Client: The target is bacterial glucosamine-6-phosphate deaminase; the sequence shown may be one domain of it. The binder is a 65-residue miniprotein.

Target sequence: MNIKEIKKEALLARICATRQIMGEDAAQAAAESINQLLKEKEEINILFAAAPSQNEFLAALQKYALPWNRIHALHMDEYIGLQADAPQRFGNYLKEHIFAALPFKSIHYLYIEGASPENICTHYEEVLQKHPIDIVFMGIGENGHIAFNDPHVALFDDPQQVKVVLLDEVCRTQQVHDGCFSSLEKVPQQAVTITIPVMMKATRIFCIVPGKPKANAVKETLYGPVSTTCPASILRTHPHATLYCDRDSASLLSI

Starting binder sequence: MTDAELDDLRDRFADHLEYVARRNGWGESAKESYAAQFELLSPRRRAKLLDRAEERQAEHEREEQ

Folding the sequences together gives this model.
Amino acid sequence: MNIKEIKKEALLARICATRQIMGEDAAQAAAESINQLLKEKEEINILFAAAPSQNEFLAALQKYALPWNRIHALHMDEYIGLQADAPQRFGNYLKEHIFAALPFKSIHYLYIEGASPENICTHYEEVLQKHPIDIVFMGIGENGHIAFNDPHVALFDDPQQVKVVLLDEVCRTQQVHDGCFSSLEKVPQQAVTITIPVMMKATRIFCIVPGKPKANAVKETLYGPVSTTCPASILRTHPHATLYCDRDSASLLSI
Amino acid sequence: MTDAELDDLRDRFADHLEYVARRNGWGESAKESYAAQFELLSPRRRAKLLDRAEERQAEHEREEQ
Repeated sequence: MNIKEIKKEALLARICATRQIMGEDAAQAAAESINQLLKEKEEINILFAAAPSQNEFLAALQKYALPWNRIHALHMDEYIGLQADAPQRFGNYLKEHIFAALPFKSIHYLYIEGASPENICTHYEEVLQKHPIDIVFMGIGENGHIAFNDPHVALFDDPQQVKVVLLDEVCRTQQVHDGCFSSLEKVPQQAVTITIPVMMKATRIFCIVPGKPKANAVKETLYGPVSTTCPASILRTHPHATLYCDRDSASLLSI
Repeated sequence: MTDAELDDLRDRFADHLEYVARRNGWGESAKESYAAQFELLSPRRRAKLLDRAEERQAEHEREEQ
């Protein structure tokens, strides 16, 4: 397999020939990291993103014979205002693609039915206190956002650990373009997200970013200024982050 | 929460906002966005945010000097 590597500051980028190979390459590295950490700790905590960019990675990862009952699963972001069974609910994506199939020690969905957004944030801050994140599995939005930390709300030194954000028109339009919603008026106005400093404290970050629509965000993440105008650019400051690309998402890189 | 306590939160946020804006090179649009987000928080959440923000600012100022 021809896998090309680029290192920019602390960030390692691995460029795979296809989206499928990219998912498999990231899953192998994640499985190795999980096993390595479990030699040092009885239990570990993993933060999951919920987006189509994760499909091949999650499918490959769950084929490994890992000690899932020593892993606590955490959730990085969720819409406010969707019905419990809405297909666009990120918790439902994670349940369907990995959480229902595996015997995790615990699963901590971000959203709580019937709770106010403030109480959701307060509760999840307690979850994070009990479950310090060891590994993050994430993607990047077309504008470089991480979770719901879009440029208009992203703070590299955010004093909040979990926050409610207002989704601006650009962000909400992106959700329609990604095929998550059929029209702009169906996109929620608010979301809950874990903040950038919380994710940056993790021991390992696996950032999985396939597809042509992400090409500019990948370029800016590696070569642009470290700036909240592309929040993912902060990954260049993390000592153990790896960016996984396919040929399409790497198409604007000069290699 | 008393009027005096709410005034204190507002003053503390003004100082925090200027610090964050300077540190990140924000223009007025980003400052207005952050201020709007702060105004949506309950007084209890505002106080918690400011306590943490001031603690981290003190840490950063020590590290940068």

Structures and outcomes alike are computed, not measured: every verdict on binding here comes from a model's estimate of the interface.

Client: Take S29H first, made on the starting design. What does S29 do there?

Consultant: S29 sits on the binder's helix 2 and has no steady contact with the target. With histidine in its place, the modelled interface neither improves nor deteriorates, so the starting design remains the working design. H29 only grazes the target's H152, which probably leaves the larger ring with little to contribute in this setting.

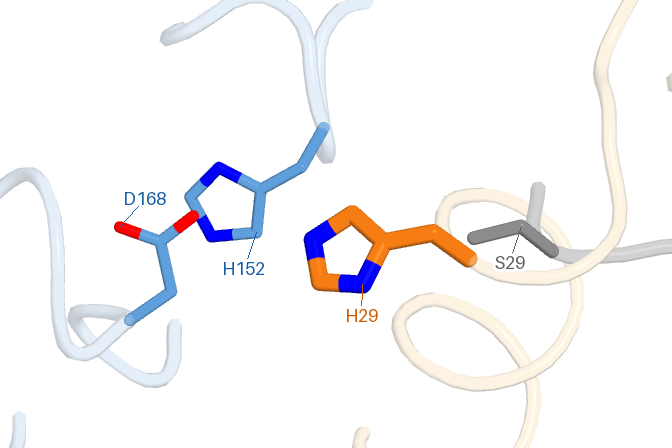
Close-up of S29H with target residues H152 and D168; the old side chain is gray, the new one orange and the target's residues blue. Each close-up shows one of several predicted models, with close polar atoms joined by dashes; the text counts only contacts that most of the models share.

Client: Now R45N, on helix 3. What is the arginine holding?

Consultant: A good deal. R45 lies against the target's E118, forms a salt bridge with E125 and hydrogen-bonds to the backbone of V162. The mutation is predicted to bind worse, and the working design stays as it is. N45 keeps E118, through packing and a hydrogen bond, but loses E125 and V162. The binder's R52 picks up a salt bridge with E125, yet that doesn't rescue the design. Asparagine is shorter and uncharged, so it is likely a poor stand-in beside two acidic residues.

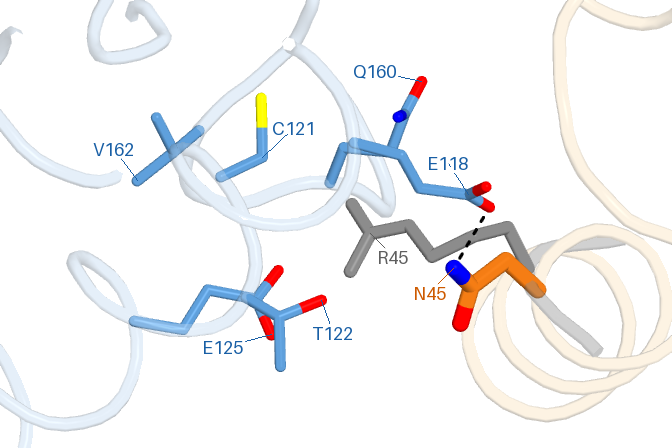
Close-up of R45N with target residues E118, C121, T122, E125, Q160 and V162.

Client: What about three mutations together on helix 3: R45H, L49M and R52A? L49 packs against the target's P159 and Q160, and R52 against P159.

Consultant: The modelled interface deteriorates sharply, and the design is set aside. M49 still covers P159 and Q160, and A52 still meets P159. H45 stays on E118 and hydrogen-bonds to E118 and T122, but the salt bridge with E125 and the link to V162 are gone. Losing that charge pairing may contribute, though three mutations made at once can't be told apart.

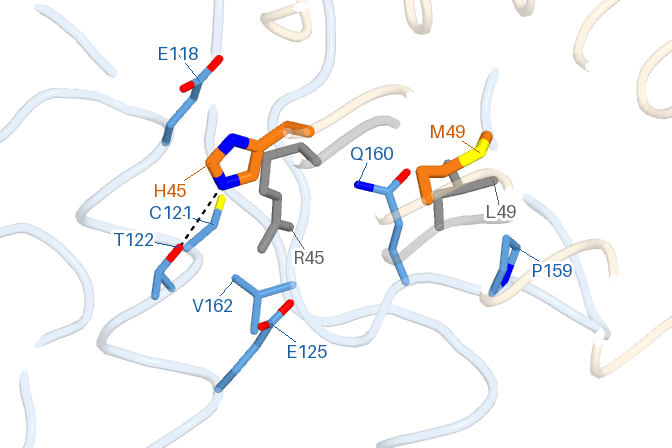
Close-up of R45H and L49M with target residues E118, C121, T122, E125, P159, Q160 and V162.

Client: Next door is R44L. Does R44 matter as R45 does?

Consultant: It touches far less: R44 merely brushes the target's E118. Swapping it for leucine makes no real difference to predicted binding, and the working design is kept. L44 has no steady contact, while the backbone of the binder's S42 gains a hydrogen bond to E118. A side chain that contributes little can presumably be replaced at little cost.

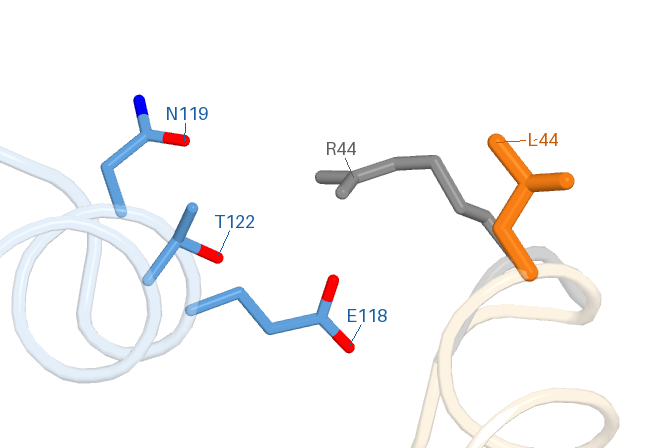
Close-up of R44L with target residues E118, N119 and T122.

Client: Try L49F alone, then. The leucine packs on P159 and Q160.

Consultant: This one is predicted to bind better, and L49F becomes part of the working design. F49 covers the same two target residues. Elsewhere, the binder's Q37 gains a hydrogen bond to K163 and its L41 now packs on Q160. The likely reason is size: a broad aromatic ring offers more surface to proline than leucine does.

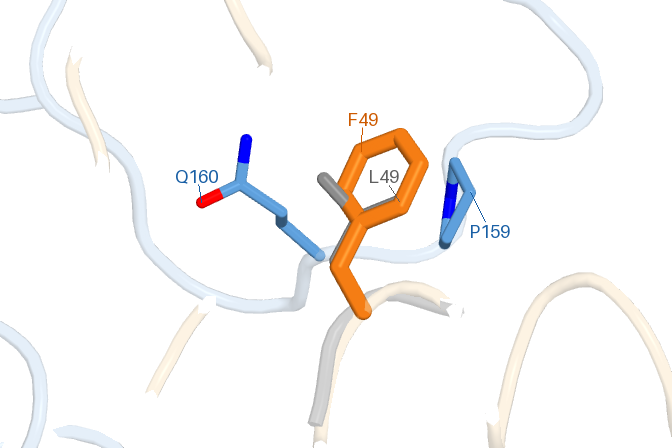
Close-up of L49F with target residues P159 and Q160.

Client: On that new working design, consider L40F, R45Y and A53L together.

Consultant: All three old residues are in contact. L40, on helix 2, packs on the target's L166; A53, on helix 3, packs on P159; R45 holds E118, E125 and the V162 backbone, and now hydrogen-bonds to T122 as well. With the three mutations, predicted binding collapses, and the working design is unchanged. The model can't place this variant with any confidence, so its new contacts can't be read. R45Y removes a positive charge facing acids, which may hurt, but the blame can't be divided.

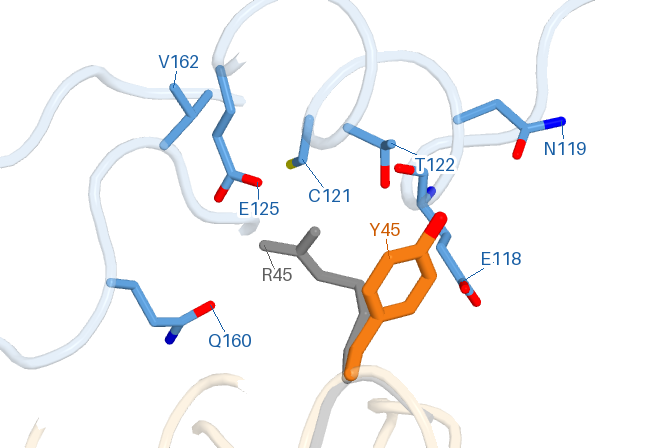
R45Y laid onto the earlier design's pose, with target residues E118, N119, C121, T122, E125, Q160 and V162.

Client: H16Y is on helix 1. Is H16 at the interface at all?

Consultant: Not steadily; it has no lasting contact with the target. Even so, the modelled interface becomes far worse, and the mutation is dropped. Y16 grazes P159, while three contacts vanish elsewhere: S33 to the backbone of H152, Q37 to K163, and L41 to Q160. Those losses accompany the drop, but the contacts don't show why a change at this position causes them.

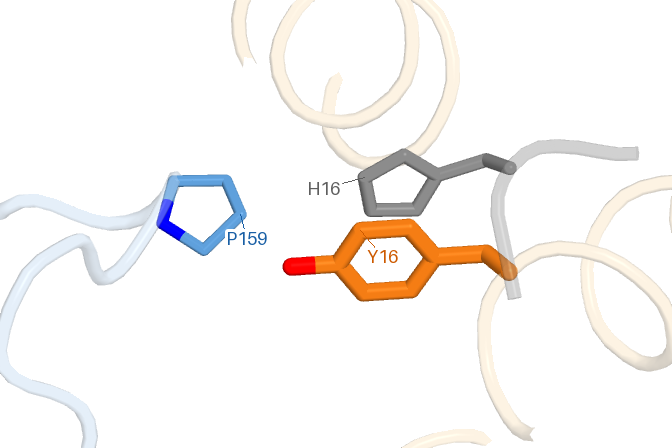
Close-up of H16Y with target residue P159.

Client: S33I, on helix 2? The serine hydrogen-bonds to the backbone of the target's H152.

Consultant: Predicted binding gets worse, so S33 stays in the working design. I33 packs on H152 instead of hydrogen-bonding, and the binder's R56 gains hydrogen bonds to the backbones of D157 and D158. Isoleucine is bulkier than serine and wholly nonpolar, which may suit this spot poorly, but the contacts alone don't settle it.

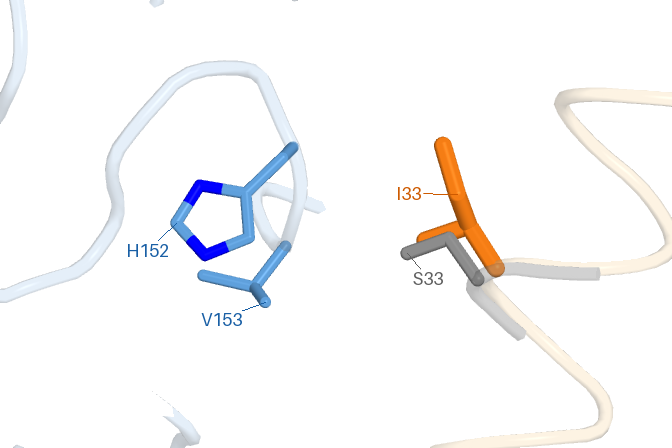
Close-up of S33I with target residues H152 and V153.

Client: Now L41A, R45K and F49R at once.

Consultant: L41, in a loop, packs on Q160; F49 covers P159 and Q160; R45 has its contacts with E118, T122, E125 and V162. The variant is predicted to bind much worse and isn't carried forward. No trustworthy placement emerges, so nothing can be said about the new side chains' contacts. F49R gives up an aromatic ring for a charged chain, a plausible handicap against proline, but the other two mutations may be equally to blame.

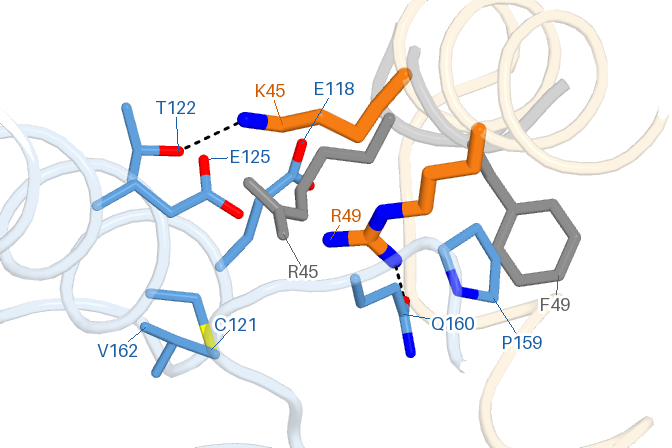
Close-up of R45K and F49R with target residues E118, C121, T122, E125, P159, Q160 and V162.

Client: Another trio: S33T, L41M and R56I. R56, on helix 3, packs on the target's D157 and forms a salt bridge with it.

Consultant: And S33 and L41 still have their contacts with H152 and Q160. Here the modelled interface improves, so all three mutations join the working design. T33 packs on H152 without the old hydrogen bond, M41 stays on Q160, and I56 lies against D157 and P159. The binder's Q37 trades K163 for the backbones of V164 and L166, and packs on V165. I56 may gain by offering a nonpolar surface to P159, but none of the three can be credited separately.

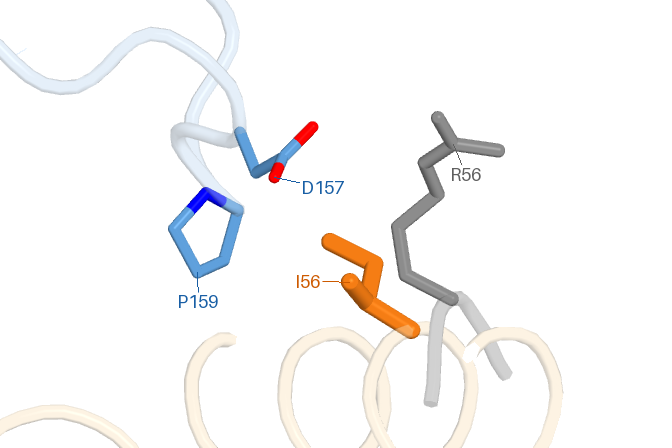
Close-up of R56I with target residues D157 and P159.

Client: Does S29H deserve a second look on this updated background? S29 still has no steady contact.

Consultant: It does: this time the mutation is predicted to bind better, and H29 enters the working design. H29 packs on H152 and D168 and hydrogen-bonds to D168. The binder's A30 also meets H152, and the S42 backbone bonds to E118; Q37 moves from V153 and V164 towards L166. Histidine can pair with an acid in a way it had no chance to on the starting design, where it reached only H152. The same mutation can thus be idle in one setting and useful in another.

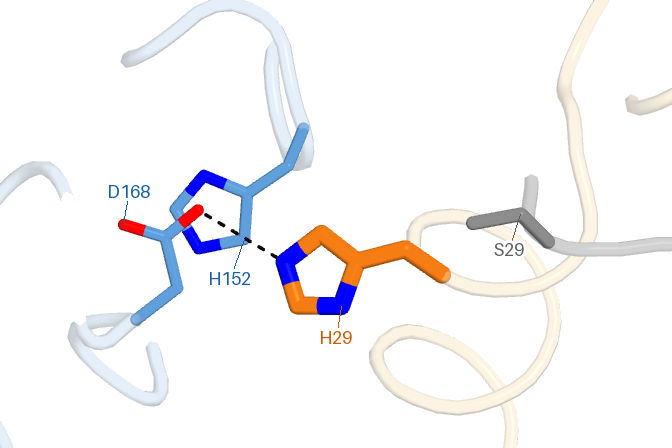
Close-up of S29H on the updated design, with target residues H152 and D168.

Client: N24T, at helix 1?

Consultant: N24 has only slight contact with the target's L155 and T228. The mutation leaves predicted binding about where it was, and the working design keeps N24. T24 grazes the same two residues. W26 gains packing on V153, while H60 loses its hydrogen bond to D157; those changes may simply offset each other.

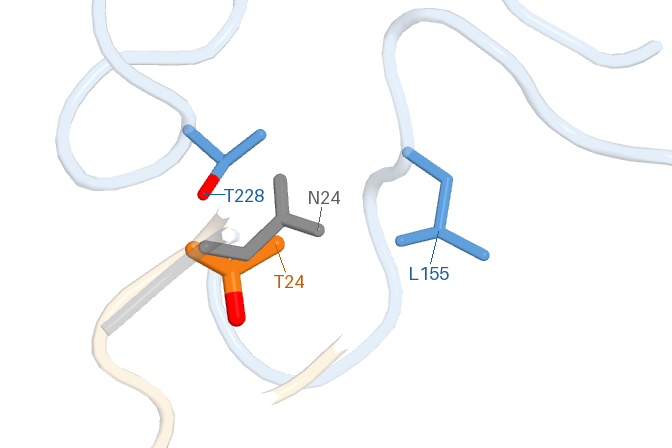
Close-up of N24T with target residues L155 and T228.

Client: What if L40, which packs on L166, becomes arginine: L40R?

Consultant: The modelled interface deteriorates, and L40 is retained. R40 still packs on L166, but H29 loses D168 and A30 loses H152, while the binder's R52 comes close to the target's K201, another positive charge. A charged chain is probably a poor partner for a leucine, even when it keeps touching it.

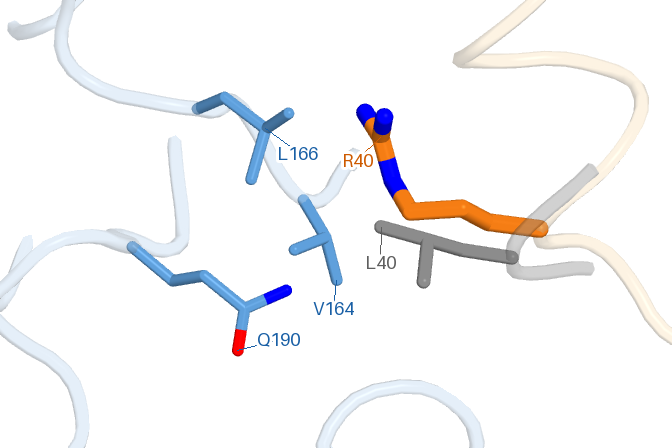
Close-up of L40R with target residues V164, L166 and Q190.

Client: And R45E, by itself?

Consultant: R45 still holds E118, T122, E125 and the V162 backbone. Reversing its charge makes predicted binding far worse, and the mutation is rejected. E45 sits against E118, acid beside acid, with the links to T122, E125 and V162 gone. H29, A30 and S42 lose contacts too, though Q37 regains V153. Repulsion between like charges is the likely cause.

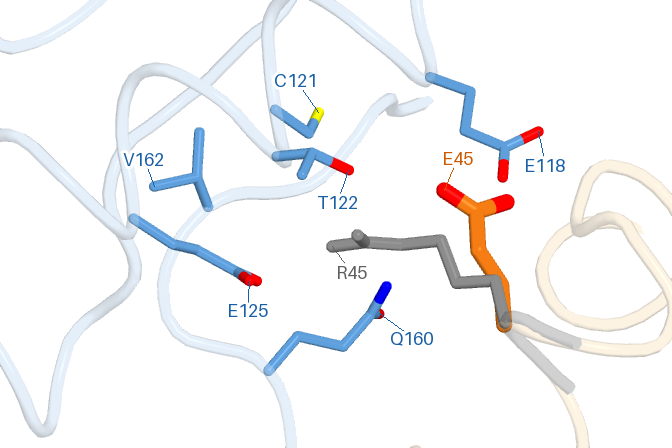
Close-up of R45E with target residues E118, C121, T122, E125, Q160 and V162.

Client: Lysine at least keeps the charge. Take R45K with K48R and I56M; K48 has a salt bridge with E125, and I56 packs on D157 and P159.

Consultant: Keeping the charge isn't enough here: the design is predicted to bind far worse, and the working design stands. K45 retains E118 and E125 but not T122 or V162. R48 has no steady contact, and M56 covers D157, D158 and P159. Lysine has fewer hydrogen-bonding groups than arginine, which may matter at 45, but the loss at 48 could weigh as much.

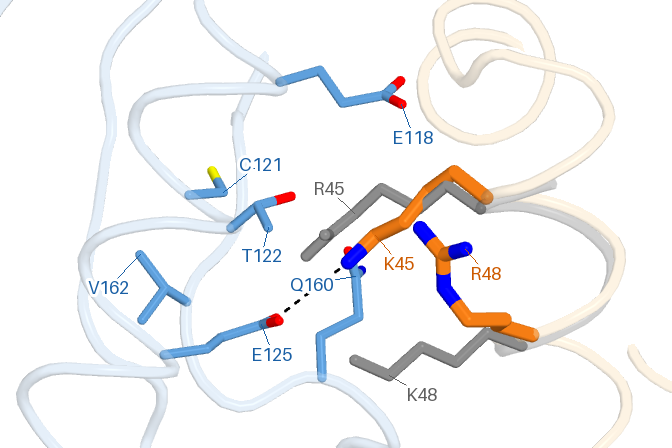
Close-up of R45K and K48R with target residues E118, C121, T122, E125, Q160 and V162.

Client: Back to L40, this time as L40A.

Consultant: L40 is still packed on L166. Trimmed to alanine, it leaves an interface predicted to be worse, so the leucine stays. A40 no longer reaches the target steadily, and H29 again loses D168 while A30 loses H152. Alanine is probably too small to fill leucine's place.

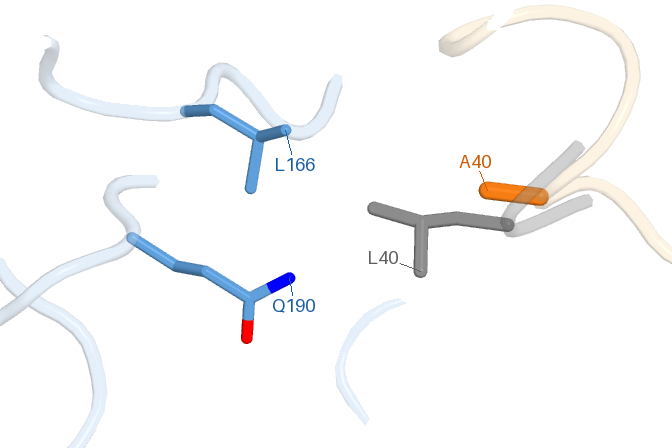
Close-up of L40A with target residues L166 and Q190.

Client: R23K, A30V and Y34D together?

Consultant: R23, on helix 1, forms a salt bridge with D157; on helix 2, A30 packs on H152 and Y34 on L155. Changing all three brings a steep predicted loss, and none is adopted. K23, V30 and D34 all lack steady contact, H29 lets go of D168, and H60 no longer packs on D157. Y34D swaps an aromatic ring for a small charged group facing a leucine, a likely weakness, but its share can't be isolated.

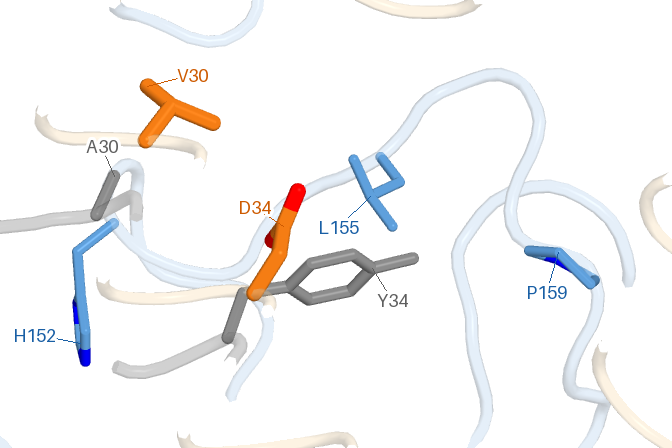
Close-up of Y34D and A30V with target residues H152, L155 and P159.

Client: And L40I, M41R and R45E? M41 only grazes E118 and Q160.

Consultant: L40 and R45 keep their usual partners, L166 for one and E118, T122, E125 and V162 for the other. The combination is predicted to bind far worse, so the working design is left alone. The model finds no reliable placement, and the new contacts stay unknown. R45E is also strongly unfavorable alone, so it probably contributes; L40I and M41R can't be judged from this.

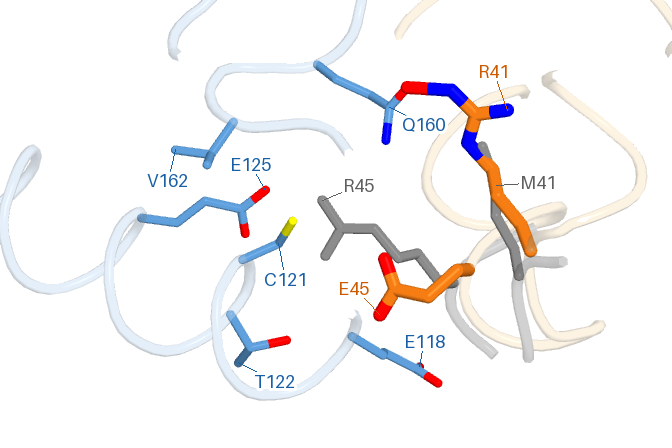
Close-up of R45E and M41R with target residues E118, C121, T122, E125, Q160 and V162.

Client: Which design stands at the end of all this?

Consultant: The one carrying S29H, S33T, L41M, L49F and R56I. It is predicted to bind far better than the starting design, with a confidently modelled interface.

Final binder sequence: MTDAELDDLRDRFADHLEYVARRNGWGEHAKETYAAQFELMSPRRRAKFLDRAEEIQAEHEREEQ

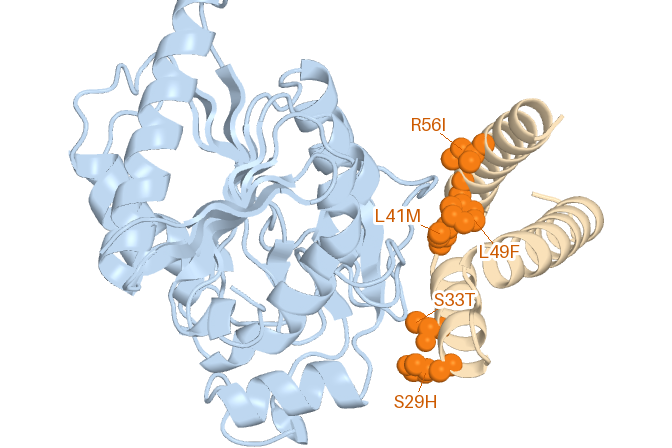
The whole final complex, with the target pale blue, the binder pale orange and the side chains that differ from the start shown as orange spheres.

Client: So what does this target want from a binder?

Consultant: The predictions favor arginine at 45, facing E118 and E125. Asparagine and glutamate both do worse there alone, and the designs with histidine, tyrosine or lysine also fail, though in company. Positive charge seems necessary but perhaps not sufficient. K48 adds a salt bridge with E125; its only replacement, arginine, comes in a losing combination.

Position 40 favors leucine against L166: alanine and arginine are each worse, while phenylalanine and isoleucine appear only in failed combinations. At 49, phenylalanine beats leucine over P159 and Q160. Nearby, R52, A53 and I56 also pack on P159, though I56 has support only as part of a group.

On helix 2, H29 is worth having once it can reach D168. Threonine at 33 belongs to a successful trio, whereas isoleucine is worse alone. Y34 and W26 cover L155, and R23 pairs with D157; the one design that alters R23 and Y34 fails, but changes A30 too.

What to avoid is an acid at 45, a small or charged residue at 40, and the assumption that a position without contacts is free to change. R44 and N24 tolerate the mutations tried, but H16Y is costly for reasons the contacts don't explain.